# Design review: an antibody Fv against contactin-associated protein 1

The target is the F5/8 type C domain of human contactin-associated protein 1 (residues unprefixed): CDEELVGPLYARSLGASSYYSLLTAPRFARLHGISGWSPRIGDPNPWLQIDLMKKHRIRAVATQGSFNSWDWVTRYMLLYGDRVDSWTPFYQRGHNSTFFGNVNESAVVRHDLHFHFTARYIRIVPLAWNPRGKIGLRLGLYGC

The starting Fv (heavy chain H:, light chain L:, each numbered sequentially): VH: QVQLQESGPGLVKPSETLSLTCTVSGFSISRHLWHWVRQAPGKGLEWLGVILSEGVTEYNTPFTSRLTISVDTSKNQFSLKLSSVTAADTAVYYCARFISRDGTHWGQGTLVTVSS VL: EIVLTQSPDFQSVTPKEKVTITCRASQSVSHYLHWYQQKPDQSPKLLIKHANTLHSGIPSRFSGSGSGTDFTLTINSLEAEDAATYYCQQNFIYPYTFGQGTKLEIK

Computed backbone of the complex, before any changes:
């Protein structure tokens, strides 16, 4: 139970609150891909959403910044659910809802979750990013 | 070592289509974003557009109706077509791999003259 | 579209002097401002990337500073080989744009 679940998805299964350009659309937010997702400048509530098409058990999350850029997320939280109108924030042990993200554009930062959850929809919500850059994100979800 | 080389006709008649190809060596074209820039004689640099290997493009506003950028991954090439040219399109045309962290790689440039 | 305005358009400079070229953006480009040098009949050459990072192989007499809308390229102790036209360029928002250029000549 450690398959990377985002890479194989069709483009329509990756959505977002907004995107900066067609070249940074949600469908580019796959680990090890070219580009990445960036929201529009000024999006007050940026989020990237994954529709896994059915419920999956999620054991780990991983992030990269955008390929060959100055754009990466340094802190984020996860939301999950089985319907797009009903979201549960994920908390690690100790009631911490915040994940440490990336410090550069290329390294993969993986977090094994303290508690696995089962869901069809996952949102990643950027909370902080490179102060000399912008939000840039490639995402992996691991599970079965 | 990444190298970019422009090729195509140096003379194009007014109202016809300017067509250029950039050949990339030392790097896979499917791994980056690829740009075209031009510079009219004695003038500054003008960004034309960019293509991602999957065919997604962005074009500079004045060129959206006349410019097509395309990619051929099997030949490791990307191309520019500019339709309905006038003397104002006479310029040195550069292909480029633009920054962020790796720096920028430019082709040598090729002069295209639009003349009868 | 983000307009980049360089100052001055032209400068004639004595060797060994310090040269400052400015670039002002019509709206914030954060740190997404780069400096190029171009000599006659050559492709542009990257000097400074992302506001203030010296590109590999570029002499340390070149430096960049600024963020947002106001940026500066500095050449400490100008050398004869630095006679060229200098451009700023932003890649924060499409379309990418260049400044109009600053031509430096040696007295």
């Amino acid at each position: 139970c450690d398959e990377e679940l985002v890479g194989p998805l069709y483009a329509r299964s990756l959505g977002a609150s907004s995107y900066y350009s067609l070249l940074t659309a949600p469908r580019f937010a796959r680990l090890h891909g070219i580009s990445g997702w960036s929201p529009r400048i000024g999006d007050p509530n940026p989020w990237l959403q994954i529709d896994l098409m059915k419920k999956h058990r999620i054991r780990a999350v991983a992030t990269q910044g955008s390929f060959n850029s100055w754009d990466w997320v340094t802190r984020y939280m996860l939301l999950y659910g089985d319907r797009v109108d009903s979201w549960t924030p994920f908390y690690q042990r100790g009631h911490n809802s915040t994940f440490f993200g990336n410090v550069n554009e290329s390294a993969v930062v993986r977090h094994d979750l303290h508690f696995h959850f089962t869901a069809r929809y996952i949102r990643i919500v950027p909370l902080a990013w490179n102060p000399r850059g912008k939000i840039g994100l490639r995402l992996g979800l691991y599970g079965c | 070592q990444v190298q970019l080389q422009e090729s195509g006709p140096g003379l194009v008649k007014p109202s016809e289509t300017l067509s250029l190809t950039c050949t990339v060596s030392g790097f896979s074209i499917s791994r980056h974003l690829w740009h075209w820039v031009r510079q009219a004689p004695g003038k500054g640099l003008e960004w034309l557009g960019v293509i991602l290997s999957e065919g997604v493009t962005e074009y500079n506003t004045p060129f959206t109706s006349r410019l097509t950028i395309s990619v051929d991954t099997s030949k490791n090439q990307f191309s520019l077509k500019l339709s309905s040219v006038t003397a104002a399109d006479t310029a040195v045309y550069y292909c480029a791999r633009f920054i962020s962290r790796d720096g920028t790689h430019w082709g040598q440039g090729t002069l295209v003259t639009v003349s009868s | 579209e983000i307009v980049l305005t360089q100052s001055p358009d032209f400068q004639s400079v004595t060797p060994k002097e310090k040269v400052t070229i400015t670039c002002r953006a019509s709206q914030s480009v954060s740190h997404y401002l780069h400096w190029y040098q171009q000599k006659p009949d050559q492709s542009p050459k990257l000097l400074i990337k992302h506001a203030n990072t010296l590109h590999s192989g570029i002499p340390s007499r070149f430096s960049g500073s600024g963020s947002g809308t106001d940026f500066t390229l500095t050449i400490n102790s100008l050398e004869a080989e630095d006679a060229a036209t200098y451009y700023c360029q932003q890649n924060f928002i499409y379309p990418y744009t260049f400044g109009q250029g600053t031509k430096l000549e040696i007295k």

All structures and binding effects here are computed, not measured.

## Trial 1

The changes are H:E54→I, H:S100→F and H:D102→Q. In the starting design, the first reference, H:E54 forms a salt bridge with R27, H:S100 hydrogen-bonds to the N68 backbone, and H:D102 grazes N68.

With these changes, affinity will probably decrease. H:I54 rests against F28, H:F100 only brushes W70, and H:Q102 remains marginal. The added hydrophobic contact may not repay the lost polar bonds, which include one from the H:R101 backbone to N68.

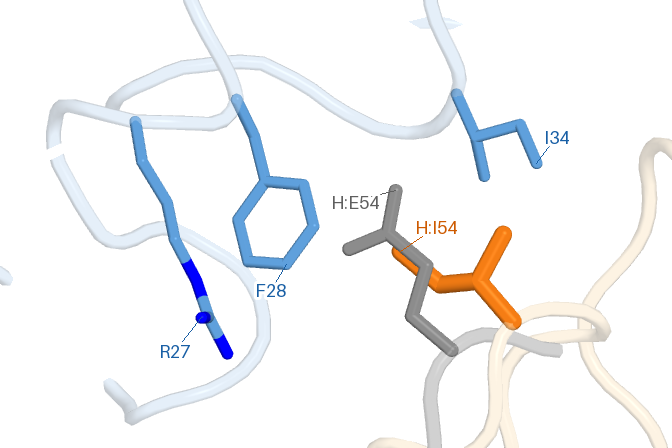
H:E54→I beside R27, F28 and I34, with the old side chain gray, the new one orange and target residues blue. Each close-up shows one of several predicted models, with close polar atoms joined by dashes; some don't hold up in repeat predictions, and the text doesn't count them.

## Trial 2

H:S100→Q is paired with L:Y32→F. The serine bonds to the N68 backbone, while the tyrosine lies against G133 and K134 and hydrogen-bonds to D71 and the K134 backbone.

With both in place, predicted binding is about the same, and the reference stands. H:Q100 bonds to N68. L:F32 keeps the packing but, lacking a hydroxyl, loses the hydrogen bonds. Either these are dispensable or gains elsewhere offset them.

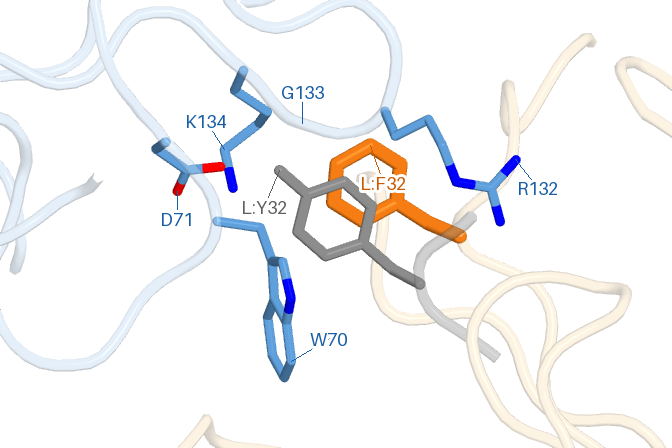
L:Y32→F among W70, D71, R132, G133 and K134.

## Trial 3

L:H31→Q and L:Y32→W alter neighbors in CDR-L1. The histidine contacts R132, and the tyrosine links D71 and K134.

Within the binder, this pair is predicted to decrease affinity sharply. L:Q31 bonds to the R132 backbone, while L:W32 touches D71, G133 and K134 without hydrogen bonding. H:R101 loses contact with S69 and W70. Since phenylalanine is tolerated in trial 2, indole bulk is a likelier cause than the missing hydroxyl, though L:Q31 may contribute.

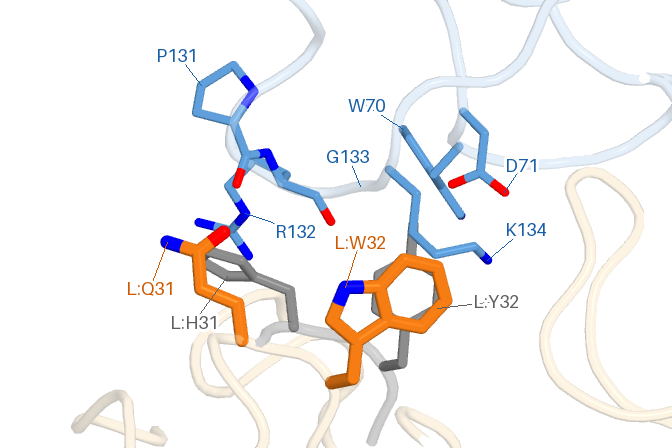
L:Y32→W and L:H31→Q near D71, R132, G133 and K134.

## Trial 4

The changes are L:H50→V and L:Y94→L. The histidine sits against W70 and hydrogen-bonds to both W70 and R132; the tyrosine covers S21 and L23.

The pair is expected to lower affinity. L:V50 retains W70 contact and its own backbone bond to R132, but cannot make side-chain hydrogen bonds. L:L94 gives up S21 and L23 for a backbone bond to Y20. Either loss could explain the decline.

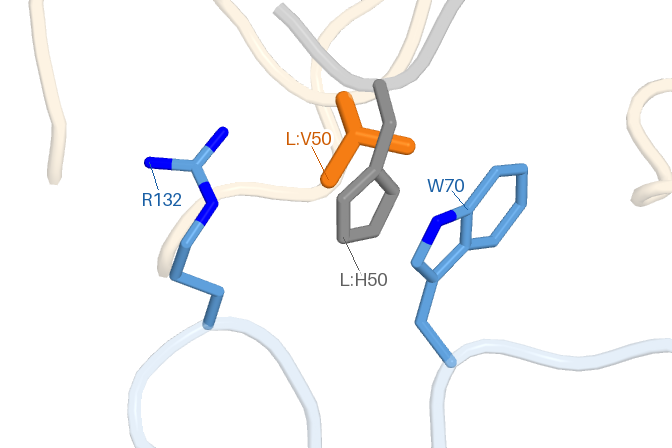
L:H50→V beside W70 and R132.

## Trial 5

This trial combines H:S28→P, H:S100→Q and L:I93→L. H:S28 has no lasting target contact, H:S100 bonds to the N68 backbone, and L:I93 meets Y20 through packing and a backbone bond.

After these changes, affinity will probably stay put, so none is kept. H:P28 remains outside the interface, L:L93 preserves the Y20 contacts, and H:Q100 engages S69 and W70, apparently an even exchange.

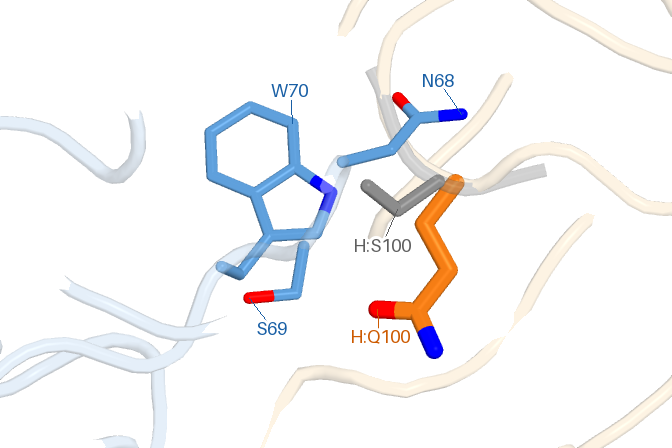
H:S100→Q beside N68, S69 and W70.

## Trial 6

L:S30→N and L:N52→D both lie near R132, which the serine grazes and the asparagine hydrogen-bonds.

With these in place, the binder is predicted to bind better and becomes the reference. L:N30 lies against R132 and bonds to the P131 backbone, while L:D52 forms a salt bridge with R132. A longer polar side chain and a complementary charge plausibly suit this loop, although their contributions are not separated.

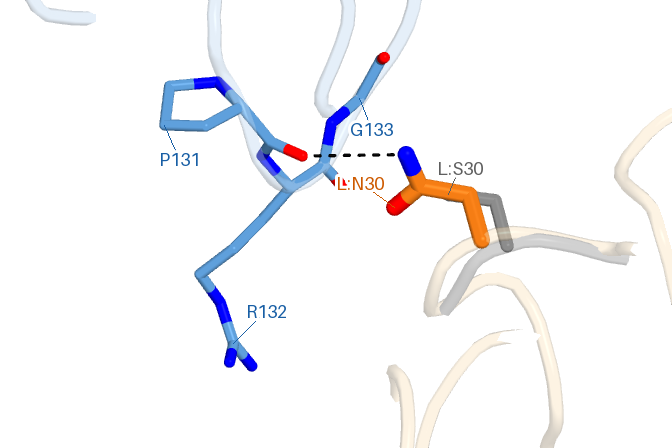
L:S30→N beside P131, R132 and G133.

## Trial 7

The changes are L:H31→Y and L:D52→N. In the reference, both residues engage R132, the histidine by packing and a hydrogen bond, the aspartate by a salt bridge.

Within the binder, the pair leaves computed affinity about level, and the reference stands. L:Y31 rests against R132, L:N52 hydrogen-bonds to it, and L:N30 loses its P131 and R132 contacts. The contacts do not readily explain the tie; tyrosine may compensate, or the salt bridge may matter little.

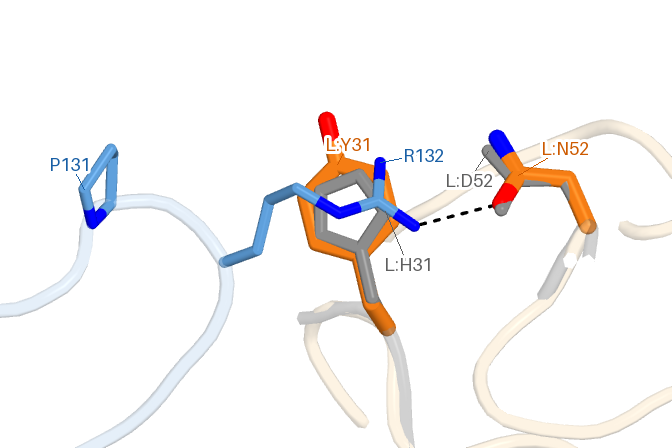
L:H31→Y and L:D52→N beside P131 and R132.

## Trial 8

H:H32→Y and H:E54→W replace a histidine touching F67 and the glutamate paired with R27.

These changes are expected to lower affinity. H:Y32 still meets F67, and H:W54 lies against F28, while H:E58 loses S21 and L23. As in trial 1, exchanging the salt bridge for hydrophobic contact may be unfavorable, but neither trial isolates that exchange.

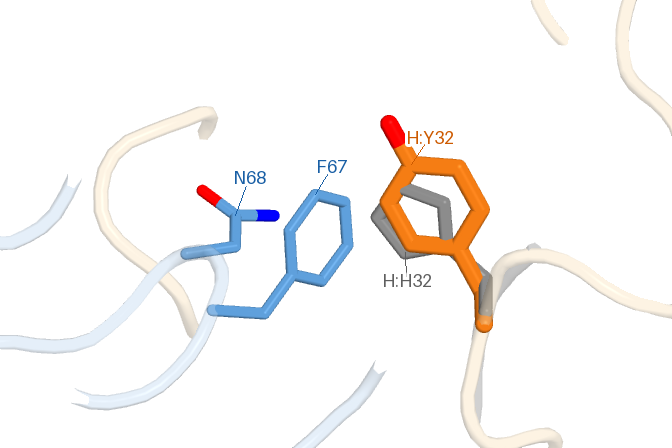
H:H32→Y beside F67 and N68.

## Trial 9

H:S100→Q accompanies L:H31→W. The serine touches and hydrogen-bonds to N68, and the histidine does likewise with R132.

With this pair, affinity will probably hold steady, and neither change is kept. H:Q100 preserves the N68 interactions. L:W31 meets R132 without a hydrogen bond, suggesting that the bond from this position is not essential.

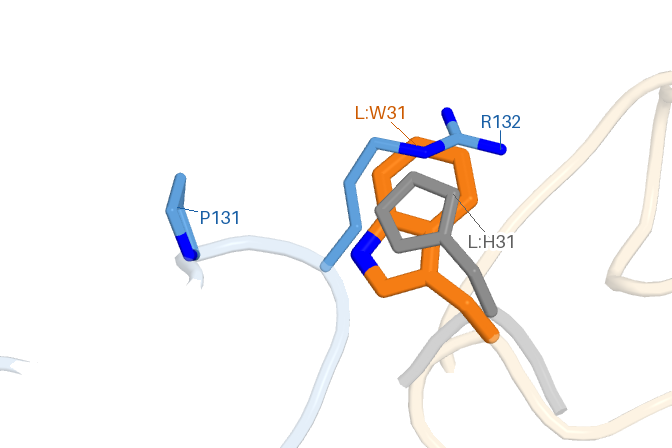
L:H31→W beside P131 and R132.

## Trial 10

H:S100→P and L:H31→A replace the same partners of N68 and R132, respectively.

With both in place, modelled binding is about the same, and the reference stands. H:P100 bonds through its backbone to W70, L:A31 still reaches R132, and H:I99 and H:R101 settle against N68. Side-chain size seems to matter little at L:31, and neighbors may cover for the missing serine.

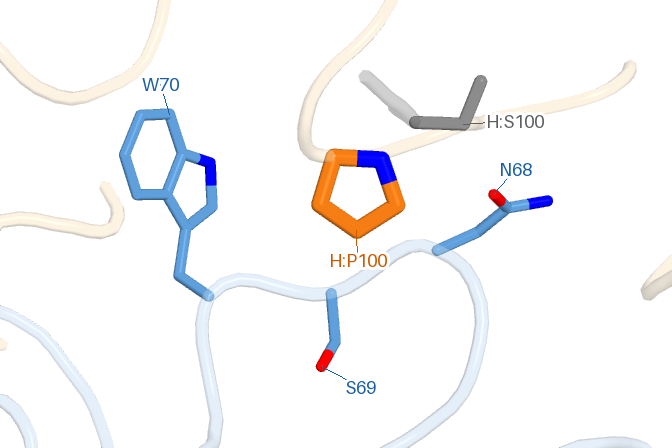
H:S100→P beside N68, S69 and W70.

## Trial 11

The changes are H:L52→W, H:E54→W and H:R101→E. The leucine nestles among L23, F28 and I34, and the glutamate pairs with R27. The arginine forms a salt bridge with E105 and bonds through its backbone to N68.

Within the binder, this set is predicted to decrease affinity greatly. No reliable bound arrangement emerges, so new contacts cannot be assigned. Crowding by the tryptophans and repulsion between H:E101 and E105 are both plausible causes.

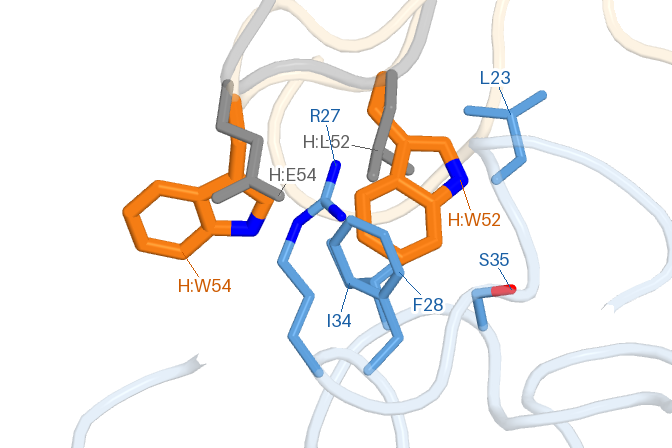
H:L52→W and H:E54→W with L23, R27, F28 and I34.

## Trial 12

This trial combines H:R101→N, L:Y32→W and L:H50→V. The arginine pairs with E105, the tyrosine bonds to D71 and K134, and the histidine engages W70 and R132.

The combination is expected to lower affinity steeply. H:N101 hydrogen-bonds to N68 and E105 but offers no charge. L:W32 keeps W70 and bonds to the R132 backbone, abandoning D71, G133 and K134, while L:V50 merely skims R132. These losses probably add up; both light-chain changes also appear in earlier declines.

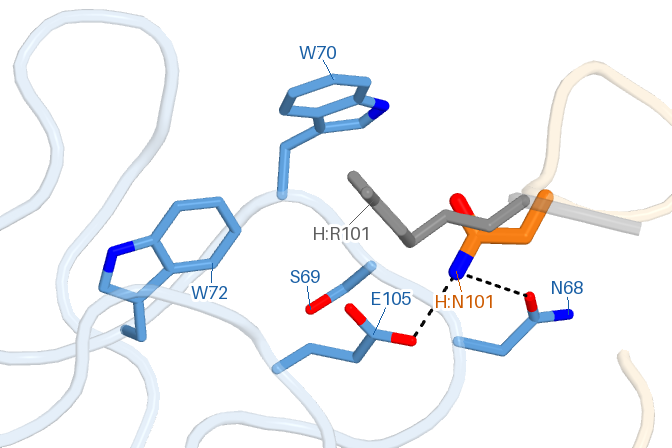
H:R101→N near N68, S69, W70 and E105.

## Trial 13

The changes are H:L33→F, H:L52→I and H:S100→Q. H:L33 scarcely reaches L23, H:L52 contacts L23, F28 and I34, and H:S100 bonds to N68.

With these changes, affinity will probably increase slightly, and all three enter the reference. H:F33 lies against L23 and S35, H:I52 keeps the leucine's partners, and H:Q100 touches S69 and hydrogen-bonds with W70. Because H:Q100 otherwise appears in neutral trials, fuller packing around L23 is a reasonable but unproven explanation.

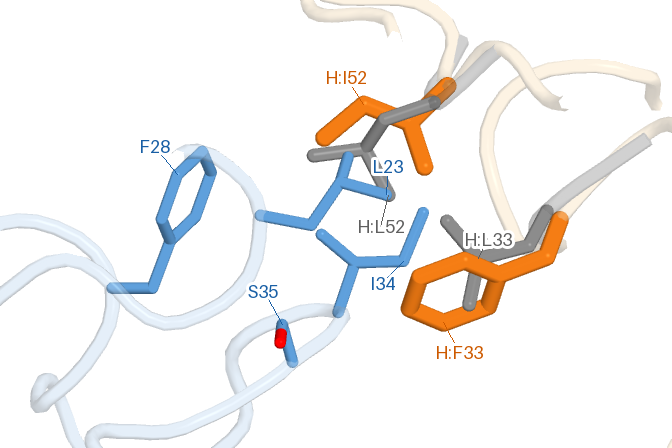
H:L52→I and H:L33→F beside L23, F28, I34 and S35.

## Trial 14

H:T104→S accompanies L:F92→Y. The threonine makes no persistent target contact; the phenylalanine rests against I41 and K134, with a backbone bond to K134.

With both in place, predicted binding is about the same, and neither is kept. H:S104 stays off the target. L:Y92 retains the packing while its backbone bonds to Y20 instead, so the added hydroxyl seems to offer little.

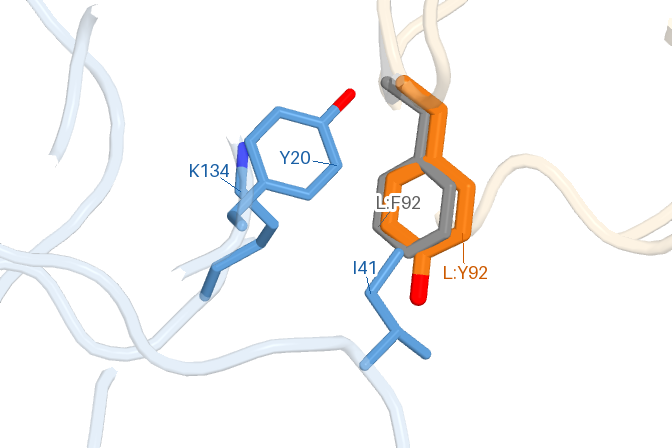
L:F92→Y beside Y20, I41 and K134.

## Trial 15

H:T104→S and L:H55→E alter residues that do not consistently touch the target.

Within the binder, these changes do not appreciably alter computed affinity, and the reference stands. Neither new residue engages the target, which probably explains the result despite some reshuffled contacts elsewhere.

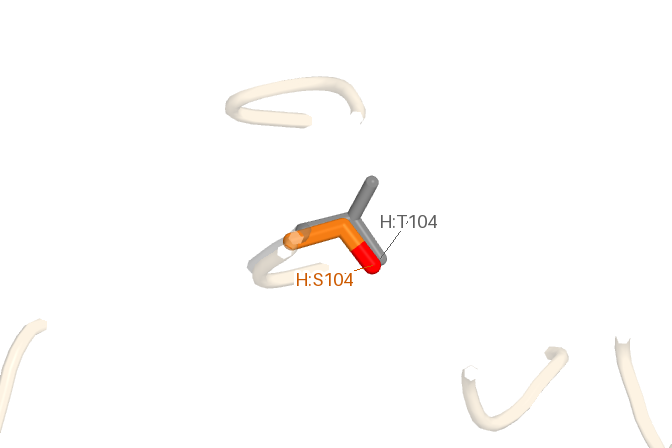
H:T104→S, with no target residue close enough to be drawn.

## Trial 16

The changes are L:H55→E and L:I93→L. The histidine lies outside the interface, and the isoleucine contacts Y20.

The pair is expected to leave affinity essentially intact and is not carried forward. L:E55 finds no partner and L:L93 still meets Y20. Hydrogen bonds gained around N68 may balance those lost at W70 and L22.

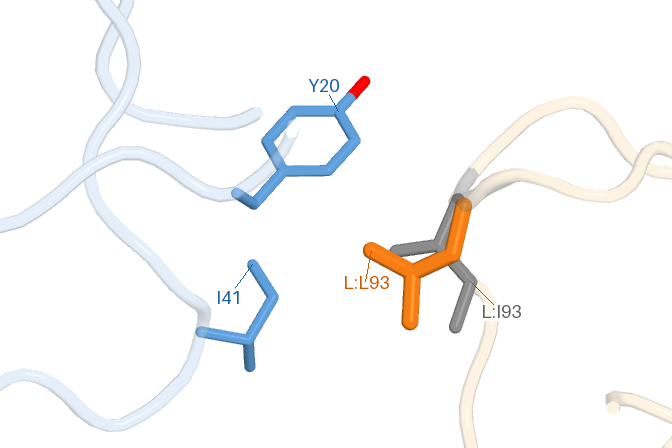
L:I93→L beside Y20 and I41.

## Trial 17

L:T53→I accompanies L:I93→L. The threonine has no stable target contact, and L:I93 rests against Y20.

With this pair, affinity will probably rise slightly, and the variant becomes the reference. L:I53 reaches W70 and L:L93 touches both Y20 and I41, although H:H32 loses F67. Since L:L93 also appears in neutral trials 5 and 16, hydrophobic contact with W70 is the likelier contributor, though it is not tested alone.

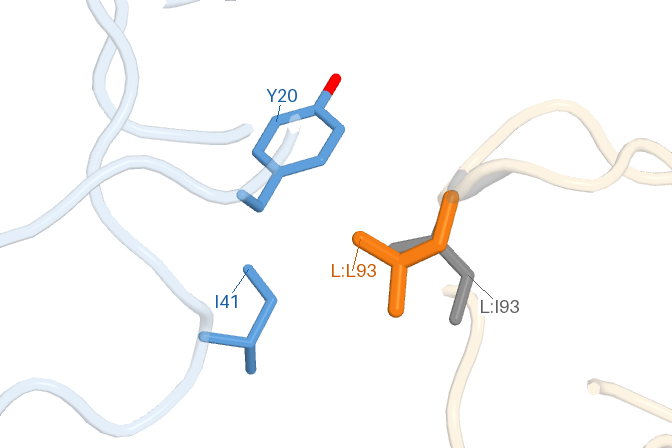
L:I93→L with Y20 and I41.

## The resulting design

The best design overall comes from trial 17 and carries H:L33→F, H:L52→I, H:S100→Q, L:S30→N, L:N52→D, L:T53→I and L:I93→L. It is predicted to bind far better than the start, with a confidently modelled interface.

Its sequence: VH: QVQLQESGPGLVKPSETLSLTCTVSGFSISRHFWHWVRQAPGKGLEWLGVIISEGVTEYNTPFTSRLTISVDTSKNQFSLKLSSVTAADTAVYYCARFIQRDGTHWGQGTLVTVSS VL: EIVLTQSPDFQSVTPKEKVTITCRASQSVNHYLHWYQQKPDQSPKLLIKHADILHSGIPSRFSGSGSGTDFTLTINSLEAEDAATYYCQQNFLYPYTFGQGTKLEIK

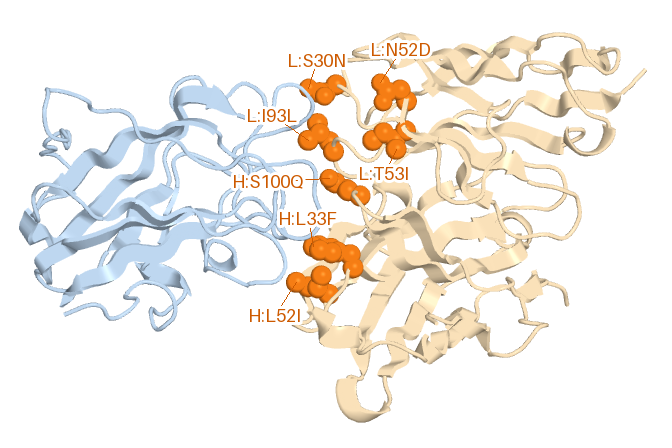
The final complex, with the target pale blue, the binder pale orange and side chains that differ from the start as orange spheres.

## What the target wants

The predictions favor hydrophobic cover for L23, F28 and I34, with an aromatic ring at H:33 and a medium aliphatic side chain at H:52. H:V56, H:E58 and L:Y94 complete the contacts along S21 to L23. Near Y20 and I41, phenylalanine or tyrosine suits L:92, and leucine or isoleucine suits L:93.

Around R132 they favor polar partners, namely L:N30, L:H50 and L:D52, though the need for a negative charge is uncertain. Around W70 and D71 they favor a single aromatic ring at L:32 and an aliphatic side chain at L:53, with H:R101 supplying a positive charge opposite E105. L:31 and H:100 accept varied side chains, while the changes tried at H:28, H:104 and L:55 show no evident benefit.

The predictions disfavor variants with tryptophan at L:32 or H:52, valine at L:50, leucine at L:94, or no arginine at H:101. Hydrophobic replacements for H:E54 also accompany weaker predicted binding, although its R27 salt bridge is not among the final design's contacts. Every trial combines changes, so these preferences for individual positions remain inferences.